Mutating an antibody against a bacterial lipocalin-like protein

A proline sits in a loop of this target, a bacterial lipocalin-like domain-containing protein, offering its ring to an antibody Fv. Every structure here is modelled, and every outcome comes from a prediction rather than a measured affinity.

Target sequence: MPKIDNFLGKWKMLPEMSVYATGEPPKSGTYEIVQDGDKLTFIMDWVDAAGEAKHMAYSEICDGQFHPYTDAPIADEICLTLESDHILKSVAKLAGEVKLTAIRELTAEGQLKVVMSSHSADGTPFSHHSVYQKSN

Starting antibody: VH: EVQLQQSGPELVKPGASVKISCKTSGYLSVNTFIYWVKQSLGKSLEWIGGNIPVWNTPTYKQFFKGKATLTVDKSSSTAYMELRSLTSEDSAVYYCARYDFYGDSIKFFWGQGTSVTVSS VL: DIVMTQSQKFMSTSVGDRVSVTCKSSQNIKNLLAWYQQKPGQSPKALIYSASNRYSGVPDHFTGSGSGTDFTLTISNVQSADLAEYFCQQYEGRKWTFGGGTKLEIK

Structure prediction before any mutation:
Amino acid sequence: MPKIDNFLGKWKMLPEMSVYATGEPPKSGTYEIVQDGDKLTFIMDWVDAAGEAKHMAYSEICDGQFHPYTDAPIADEICLTLESDHILKSVAKLAGEVKLTAIRELTAEGQLKVVMSSHSADGTPFSHHSVYQKSN
Amino acid sequence: EVQLQQSGPELVKPGASVKISCKTSGYLSVNTFIYWVKQSLGKSLEWIGGNIPVWNTPTYKQFFKGKATLTVDKSSSTAYMELRSLTSEDSAVYYCARYDFYGDSIKFFWGQGTSVTVSS
Amino acid sequence: DIVMTQSQKFMSTSVGDRVSVTCKSSQNIKNLLAWYQQKPGQSPKALIYSASNRYSGVPDHFTGSGSGTDFTLTISNVQSADLAEYFCQQYEGRKWTFGGGTKLEIK
């Protein structure tokens, strides 16, 4: 049975190891993963390339099934799956279509690598790669 | 700071179409939602629909389906609303607005409004 | 659609008074509610988001409260500059709705 424990905690972004398909990666950021019962909560705080502070959080049951999401207009269903001890995947749908996929990987070096993938309106795929180090 | 600049007032005849532009500043992300609101003189605000510019995926309130068409030109950071088959009941001020979802930093930004007058 | 009801269309008050503008949702919208002020001839201006969070630059005599289905905008120590119409708006999901508005008159 996959274990979630190694994902939990606070992660600090390594911008120099991060690559965005469009624009510049954030200047800094944190990614926190918290377990609350059968739900996982993702808490992201960052300073974007323009120097503005941003915050985002969401929670979902980690059971590999799609659940309704109404907190923001970017999606109406989210599926959160722990695929292995080192792969935690989110899939977001909007009106029946997958729009956004986030794959969180624990690397052998002890880093958290997050790959967010989507496609533009014209069908062109794009992705953002972020790398985080555990905070102590 | 995000700013939204709408195109100027329109005086049009019944049956015509009008296309209102809304140029927004700042970066457009998957967390950006551009929406449109109608306000007839002396009346409440009516939400028309919204679009996620990155995906150009519009959602409409049922009443406005077939009346309004929402599009985005990403290269110019400009959102558009086209209103067709205009009648006097379409005379109103139309606002574009932007919602950026960032948790505690939630921001709503409004354009200055575009007056549309439909007269015979 | 989620219906937002502001039961009082008009409220009359005096400078220095305390007034409460109410807004009810037809279903639970958590805290996904904003309050707007609209002065004559101007576009709406956001005062409150997430039911109770004041935007920077909004005077502290505006207070938002409530969650779920019942929400209140309280204006303490009303000033002449508060002459306006006040709207609530729910922003749950992708189909949003406004309340009918409450016009505040100052005598």

That proline is Pro73, and its loop, from Tyr69 to Ile74, forms the site together with several strands. Antibody residues are marked VH or VL and numbered sequentially along each chain; unmarked residues belong to the target. Each mutant is built on the running best and compared with it, beginning with the starting design.

Q: What does VH Ile52Phe/Tyr102Ala do to CDR-H2 and CDR-H3?

A: It is predicted to weaken binding greatly. VH Ile52 normally rests against Ile74, and VH Tyr102 against Trp46 and Lys54. The mutant cannot be placed reliably, so its contacts are unknown. Phenylalanine may crowd the first spot, while alanine probably leaves the second underfilled.

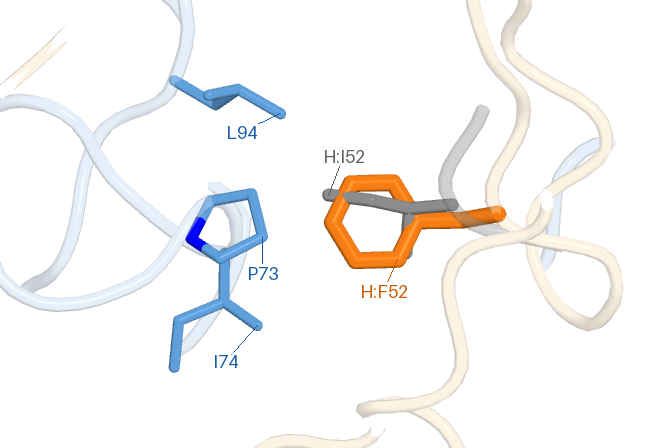
VH Ile52Phe overlaid on the earlier pose near Pro73, Ile74 and Leu94, with the old side chain gray, the new one orange and target residues blue. Only one of the repeated predictions is pictured each time, with dashes for its possible hydrogen bonds; the text goes by what most predictions agree on, which may be fewer bonds.

Q: How does VH Val54Ile/Trp55Tyr, in CDR-H2, fare?

A: The calculation strongly disfavors it and finds no dependable pose. VH Val54 touches Phe126 and makes a backbone hydrogen bond with Ala121. VH Trp55 lies against Ile74, Leu94, Lys99 and Leu100 and hydrogen-bonds to Ser118. Both mutations preserve chemical character, which suggests that exact shape matters here.

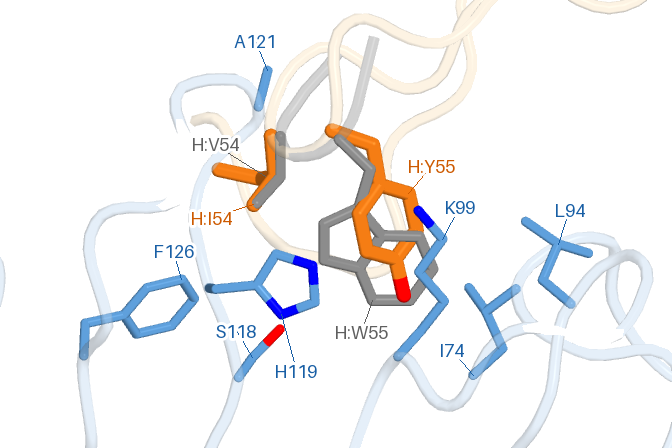
VH Val54Ile/Trp55Tyr overlaid on the earlier pose beside Ile74, Leu94, Lys99, Ser118, Ala121 and Phe126.

Q: What follows from VH Tyr99Lys/VL Leu32Gly, in CDR-H3 and CDR-L1?

A: The modelled interface deteriorates sharply, leaving the binding mode uncertain. VH Tyr99 lies against Pro73, while VL Leu32 only grazes Thr70 and Asp71. Aromatic rings pair well with proline, and a flexible, charged lysine is probably a poor substitute, though the glycine could also contribute.

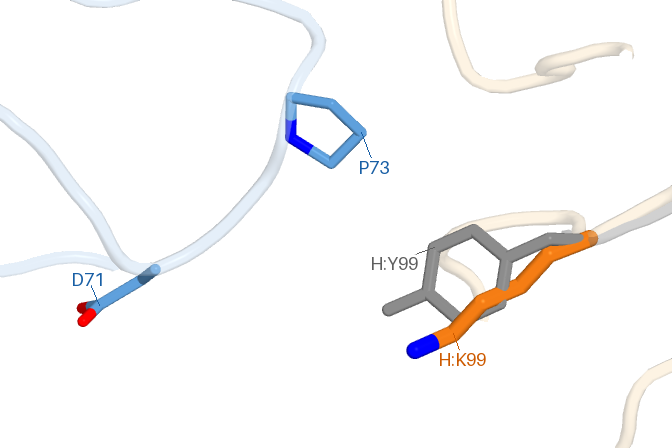
VH Tyr99Lys with target Asp71 and Pro73.

Q: What happens with VH Leu28Phe/Gly103Arg, in CDR-H1 and CDR-H3?

A: This mutant is predicted to strengthen binding and becomes the running best. VH Gly103 makes a backbone hydrogen bond with His55; arginine keeps it and adds side-chain packing there. VH Val30 also gains contact with Ile74 and Phe126, and VH Phe101 with Pro73. Neither residue at VH position 28 touches the target consistently, so arginine is the more obvious contributor, but an indirect effect of phenylalanine remains possible.

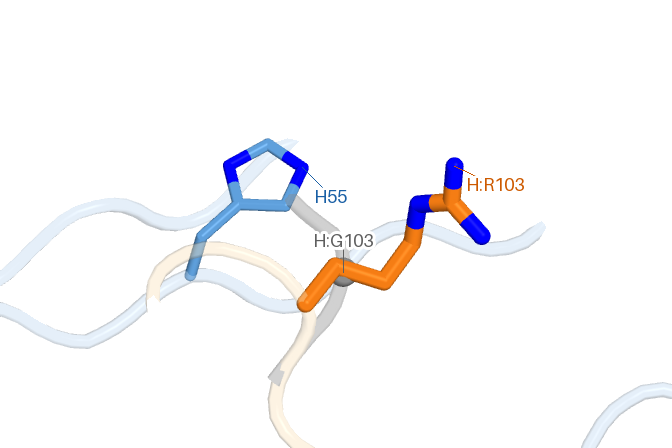
VH Gly103Arg with target His55.

Q: How does the complex respond to VH Thr57Val/Ser105Asp, in CDR-H2 and CDR-H3?

A: The pair is predicted to destabilize it severely, and no trustworthy pose emerges. In the running best, VH Thr57 meets Leu94, and VH Ser105 brushes Ala53 and Lys54. Valine would seem to suit a leucine neighbor, and aspartate a lysine, so these contacts do not explain the result.

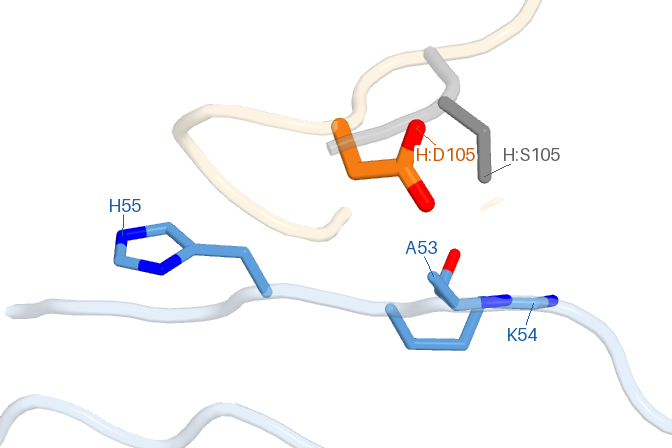
VH Ser105Asp with target Ala53, Lys54 and His55.

Q: What is the effect of VH Tyr99Asp/Tyr102Thr, both in CDR-H3?

A: Predicted binding weakens drastically. The two tyrosines cover Pro73 on one hand and Trp46, Lys54, His55 and Met56 on the other. The mutant's position is unresolved, but short polar side chains are unlikely to replace so much ring surface.

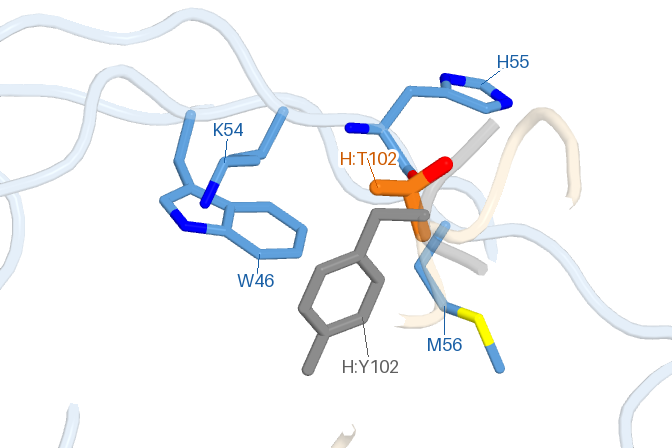
VH Tyr102Thr overlaid on the earlier pose beside Trp46, Lys54, His55 and Met56.

Q: What about VH Trp55Glu/VL Arg94Trp, in CDR-H2 and CDR-L3?

A: It is heavily disfavored by the calculation, with no reliable placement. Glutamate would put a charge on the largely nonpolar patch covered by VH Trp55, which in the running best also hydrogen-bonds to the His119 backbone. VL Arg94 leans on Pro73 and Leu94 and forms a salt bridge with Asp76, something tryptophan cannot do. Either loss could be costly.

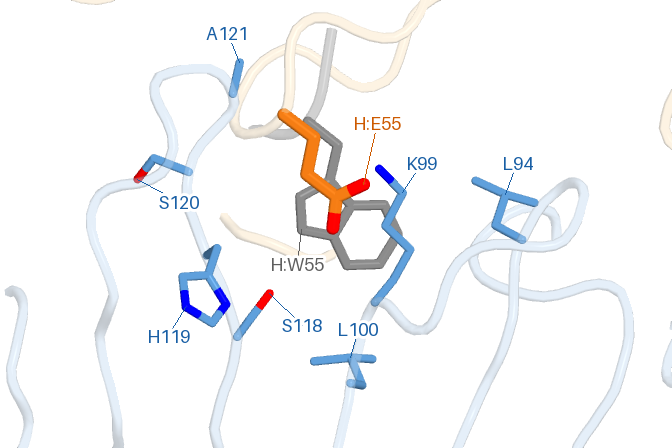
VH Trp55Glu overlaid on the earlier pose among Leu94, Lys99, Leu100, Ser118 and His119.

Q: Where does VH Phe33Val/VL Gly93Tyr, in CDR-H1 and CDR-L3, lead?

A: The modelled interface deteriorates badly, and the pose becomes doubtful. VH Phe33 is another ring against Pro73, which valine may be too short to reach. VL Gly93 hydrogen-bonds to Thr70 backbone to backbone, a close approach that a bulky side chain could disturb.

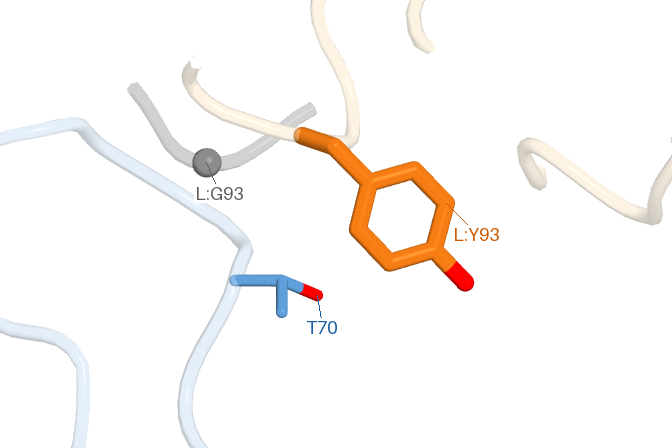
VL Gly93Tyr overlaid on the earlier pose beside Thr70.

Q: How does CDR-L1 respond to VL Lys30Tyr/Leu32Asn?

A: The mutant is predicted to weaken binding considerably and cannot be positioned with confidence. VL Lys30 hydrogen-bonds to Thr70 and forms a salt bridge with Asp71, which VL Leu32 also touches in this running best. Tyrosine has no positive charge, so the lost ion pair is a plausible cause, though asparagine may share responsibility.

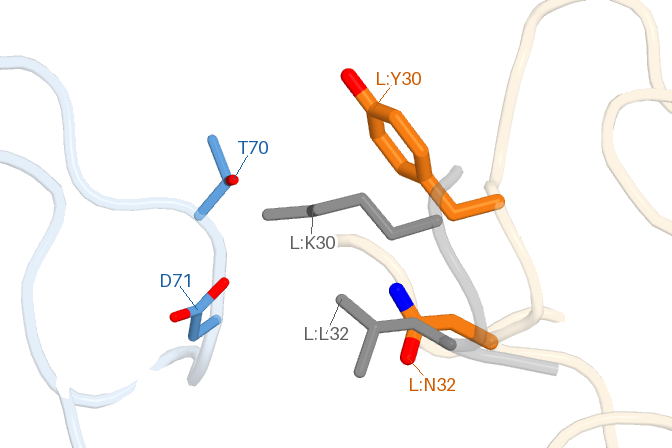
VL Lys30Tyr/Leu32Asn with target Thr70 and Asp71.

Q: What comes of VH Phe33Glu/VL Glu92Leu, in CDR-H1 and CDR-L3?

A: A large destabilization of the complex is predicted, without a credible pose. Glutamate replaces the VH Phe33 ring beside nonpolar Pro73. Meanwhile, VL Glu92 both touches and hydrogen-bonds to Thr70, and leucine's side chain cannot make such a bond. Each mutation appears to give its partner the opposite of the chemistry it suits.

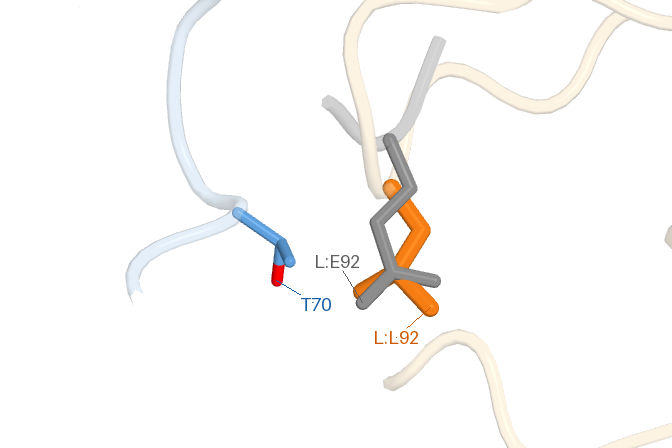
VL Glu92Leu overlaid on the earlier pose beside Thr70.

Q: How does VH Thr32Ile/Ser105Asp, in CDR-H1 and CDR-H3, compare?

A: The calculation favors it, so both mutations join the running best. VH position 32 has no lasting target contact before or after, and aspartate gives up the faint contact of VH Ser105 with Ala53 and Lys54. VH Phe101 gains Met56 and loses Pro73, while VH Val30 leaves Ile74 and Phe126. These shifts do not clearly explain the gain, which may come through loop shape. Since VH Ser105Asp is accommodated here, VH Thr57Val becomes the likelier source of the earlier loss.

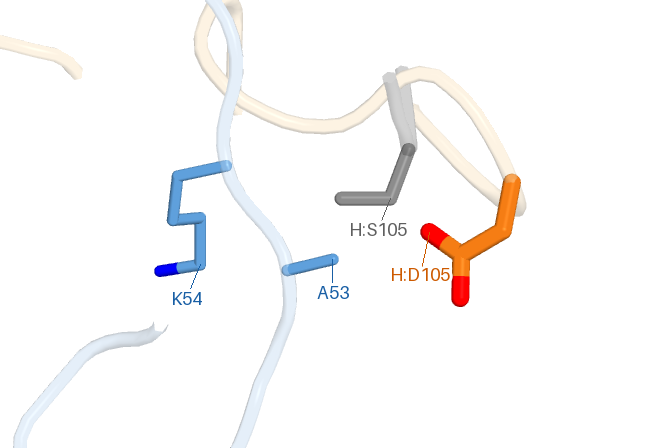
VH Ser105Asp with target Ala53 and Lys54.

Q: What does VL Leu32Ile/Gly93Leu do, in CDR-L1 and CDR-L3?

A: It is predicted to weaken binding substantially. VL Ile32 loses the light contact with Thr70 and Asp71. VL Leu93 presses against Thr70, but glycine's backbone hydrogen bond is gone, as are the bonds from VL Lys30 and VL Glu92 to that threonine. VH Phe33 gains contact with Ile74, yet added packing apparently cannot repay the lost polar network.

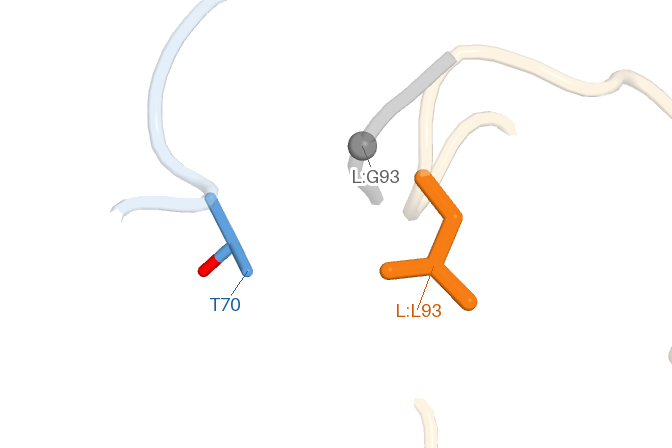
VL Gly93Leu with target Thr70.

Q: And VL Glu92Thr/Gly93Lys, both in CDR-L3?

A: The modelled interface deteriorates markedly. VL Thr92 scarcely reaches Thr70, and VL Lys93 merely rests against it, so both hydrogen bonds vanish, although VH Phe101 regains Pro73. Aromatic, aliphatic and charged replacements for VL Gly93 have all appeared in disfavored pairs, suggesting that this position does best without a side chain.

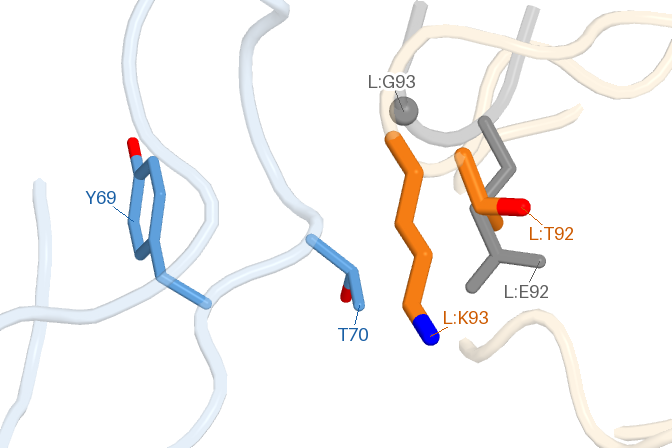
VL Glu92Thr/Gly93Lys with target Tyr69 and Thr70.

Q: What results from VH Tyr102Gly/VL Leu32Asn, in CDR-H3 and CDR-L1?

A: The pair is predicted to destabilize the complex greatly. Glycine keeps the backbone hydrogen bond that VH Tyr102 now makes with His55, but loses the packing on Trp46, Lys54 and Met56. VL Asn32 skims Thr70 and Asp71 as leucine does, and VL Glu92 ends up near the like charge of Asp71. The missing ring is probably the main cost, consistent with the alanine and threonine mutants.

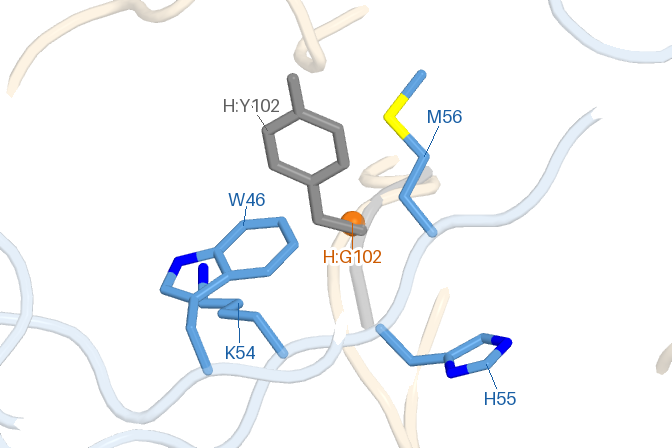
VH Tyr102Gly with target Trp46, Lys54, His55 and Met56.

Q: How does VH Ile52Gln/VL Glu92Ile, in CDR-H2 and CDR-L3, turn out?

A: The calculation disfavors it by a wide margin and offers no firm pose. Glutamine would bring a polar group to the VH Ile52 contact with Ile74, while isoleucine cannot reproduce the side-chain hydrogen bond of VL Glu92 to Thr70. Both are plausible mismatches.

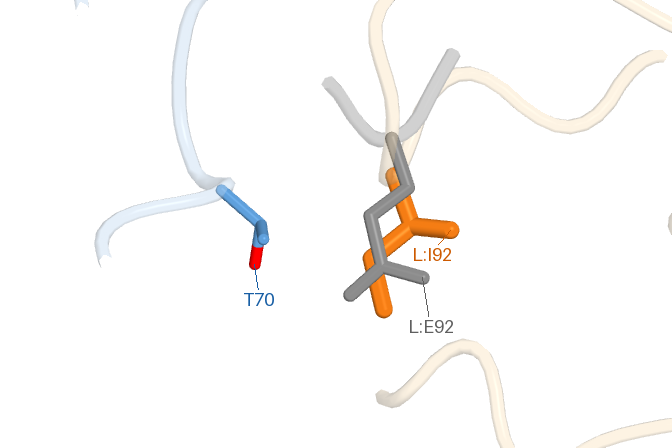
VL Glu92Ile overlaid on the earlier pose beside Thr70.

The overall best carries VH Leu28Phe/Thr32Ile/Gly103Arg/Ser105Asp, with VL unchanged. Its modelled interface is much improved over the start and is predicted with confidence.

Final antibody: VH: EVQLQQSGPELVKPGASVKISCKTSGYFSVNIFIYWVKQSLGKSLEWIGGNIPVWNTPTYKQFFKGKATLTVDKSSSTAYMELRSLTSEDSAVYYCARYDFYRDDIKFFWGQGTSVTVSS VL: DIVMTQSQKFMSTSVGDRVSVTCKSSQNIKNLLAWYQQKPGQSPKALIYSASNRYSGVPDHFTGSGSGTDFTLTISNVQSADLAEYFCQQYEGRKWTFGGGTKLEIK

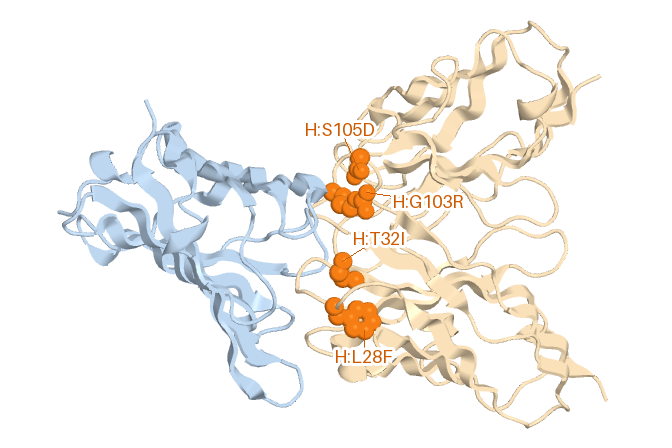
The final complex, with the target pale blue, the antibody pale orange and side chains that differ from the start as orange spheres.

Because mutations come in pairs, preferences at single positions are inferences. Around Pro73, the predictions favor aromatic rings at VH Phe33 and VH Tyr99, with aliphatic VH Ile52 against neighboring Ile74. They favor the broad ring of VH Trp55 over Leu94, Lys99 and Leu100, flanked by VH Val54 and probably VH Thr57, and the ring of VH Tyr102 against Trp46, Lys54 and Met56.

The polar parts of the site appear to want matched partners. Thr70 takes hydrogen bonds from VL Lys30, VL Glu92 and the backbone of VL Gly93, while Asp71 and Asp76 pair with VL Lys30 and VL Arg94. In the final model, VH Arg103 forms a salt bridge with Glu52, and VH Asp100 with Lys54.

The predictions argue against shrinking the contacting aromatics, putting charges on nonpolar patches, trading hydrogen bonds to Thr70 for packing, or adding bulk at VL position 93. They favor keeping those contacts and exploring nearby VH loop positions whose side chains do little at the interface.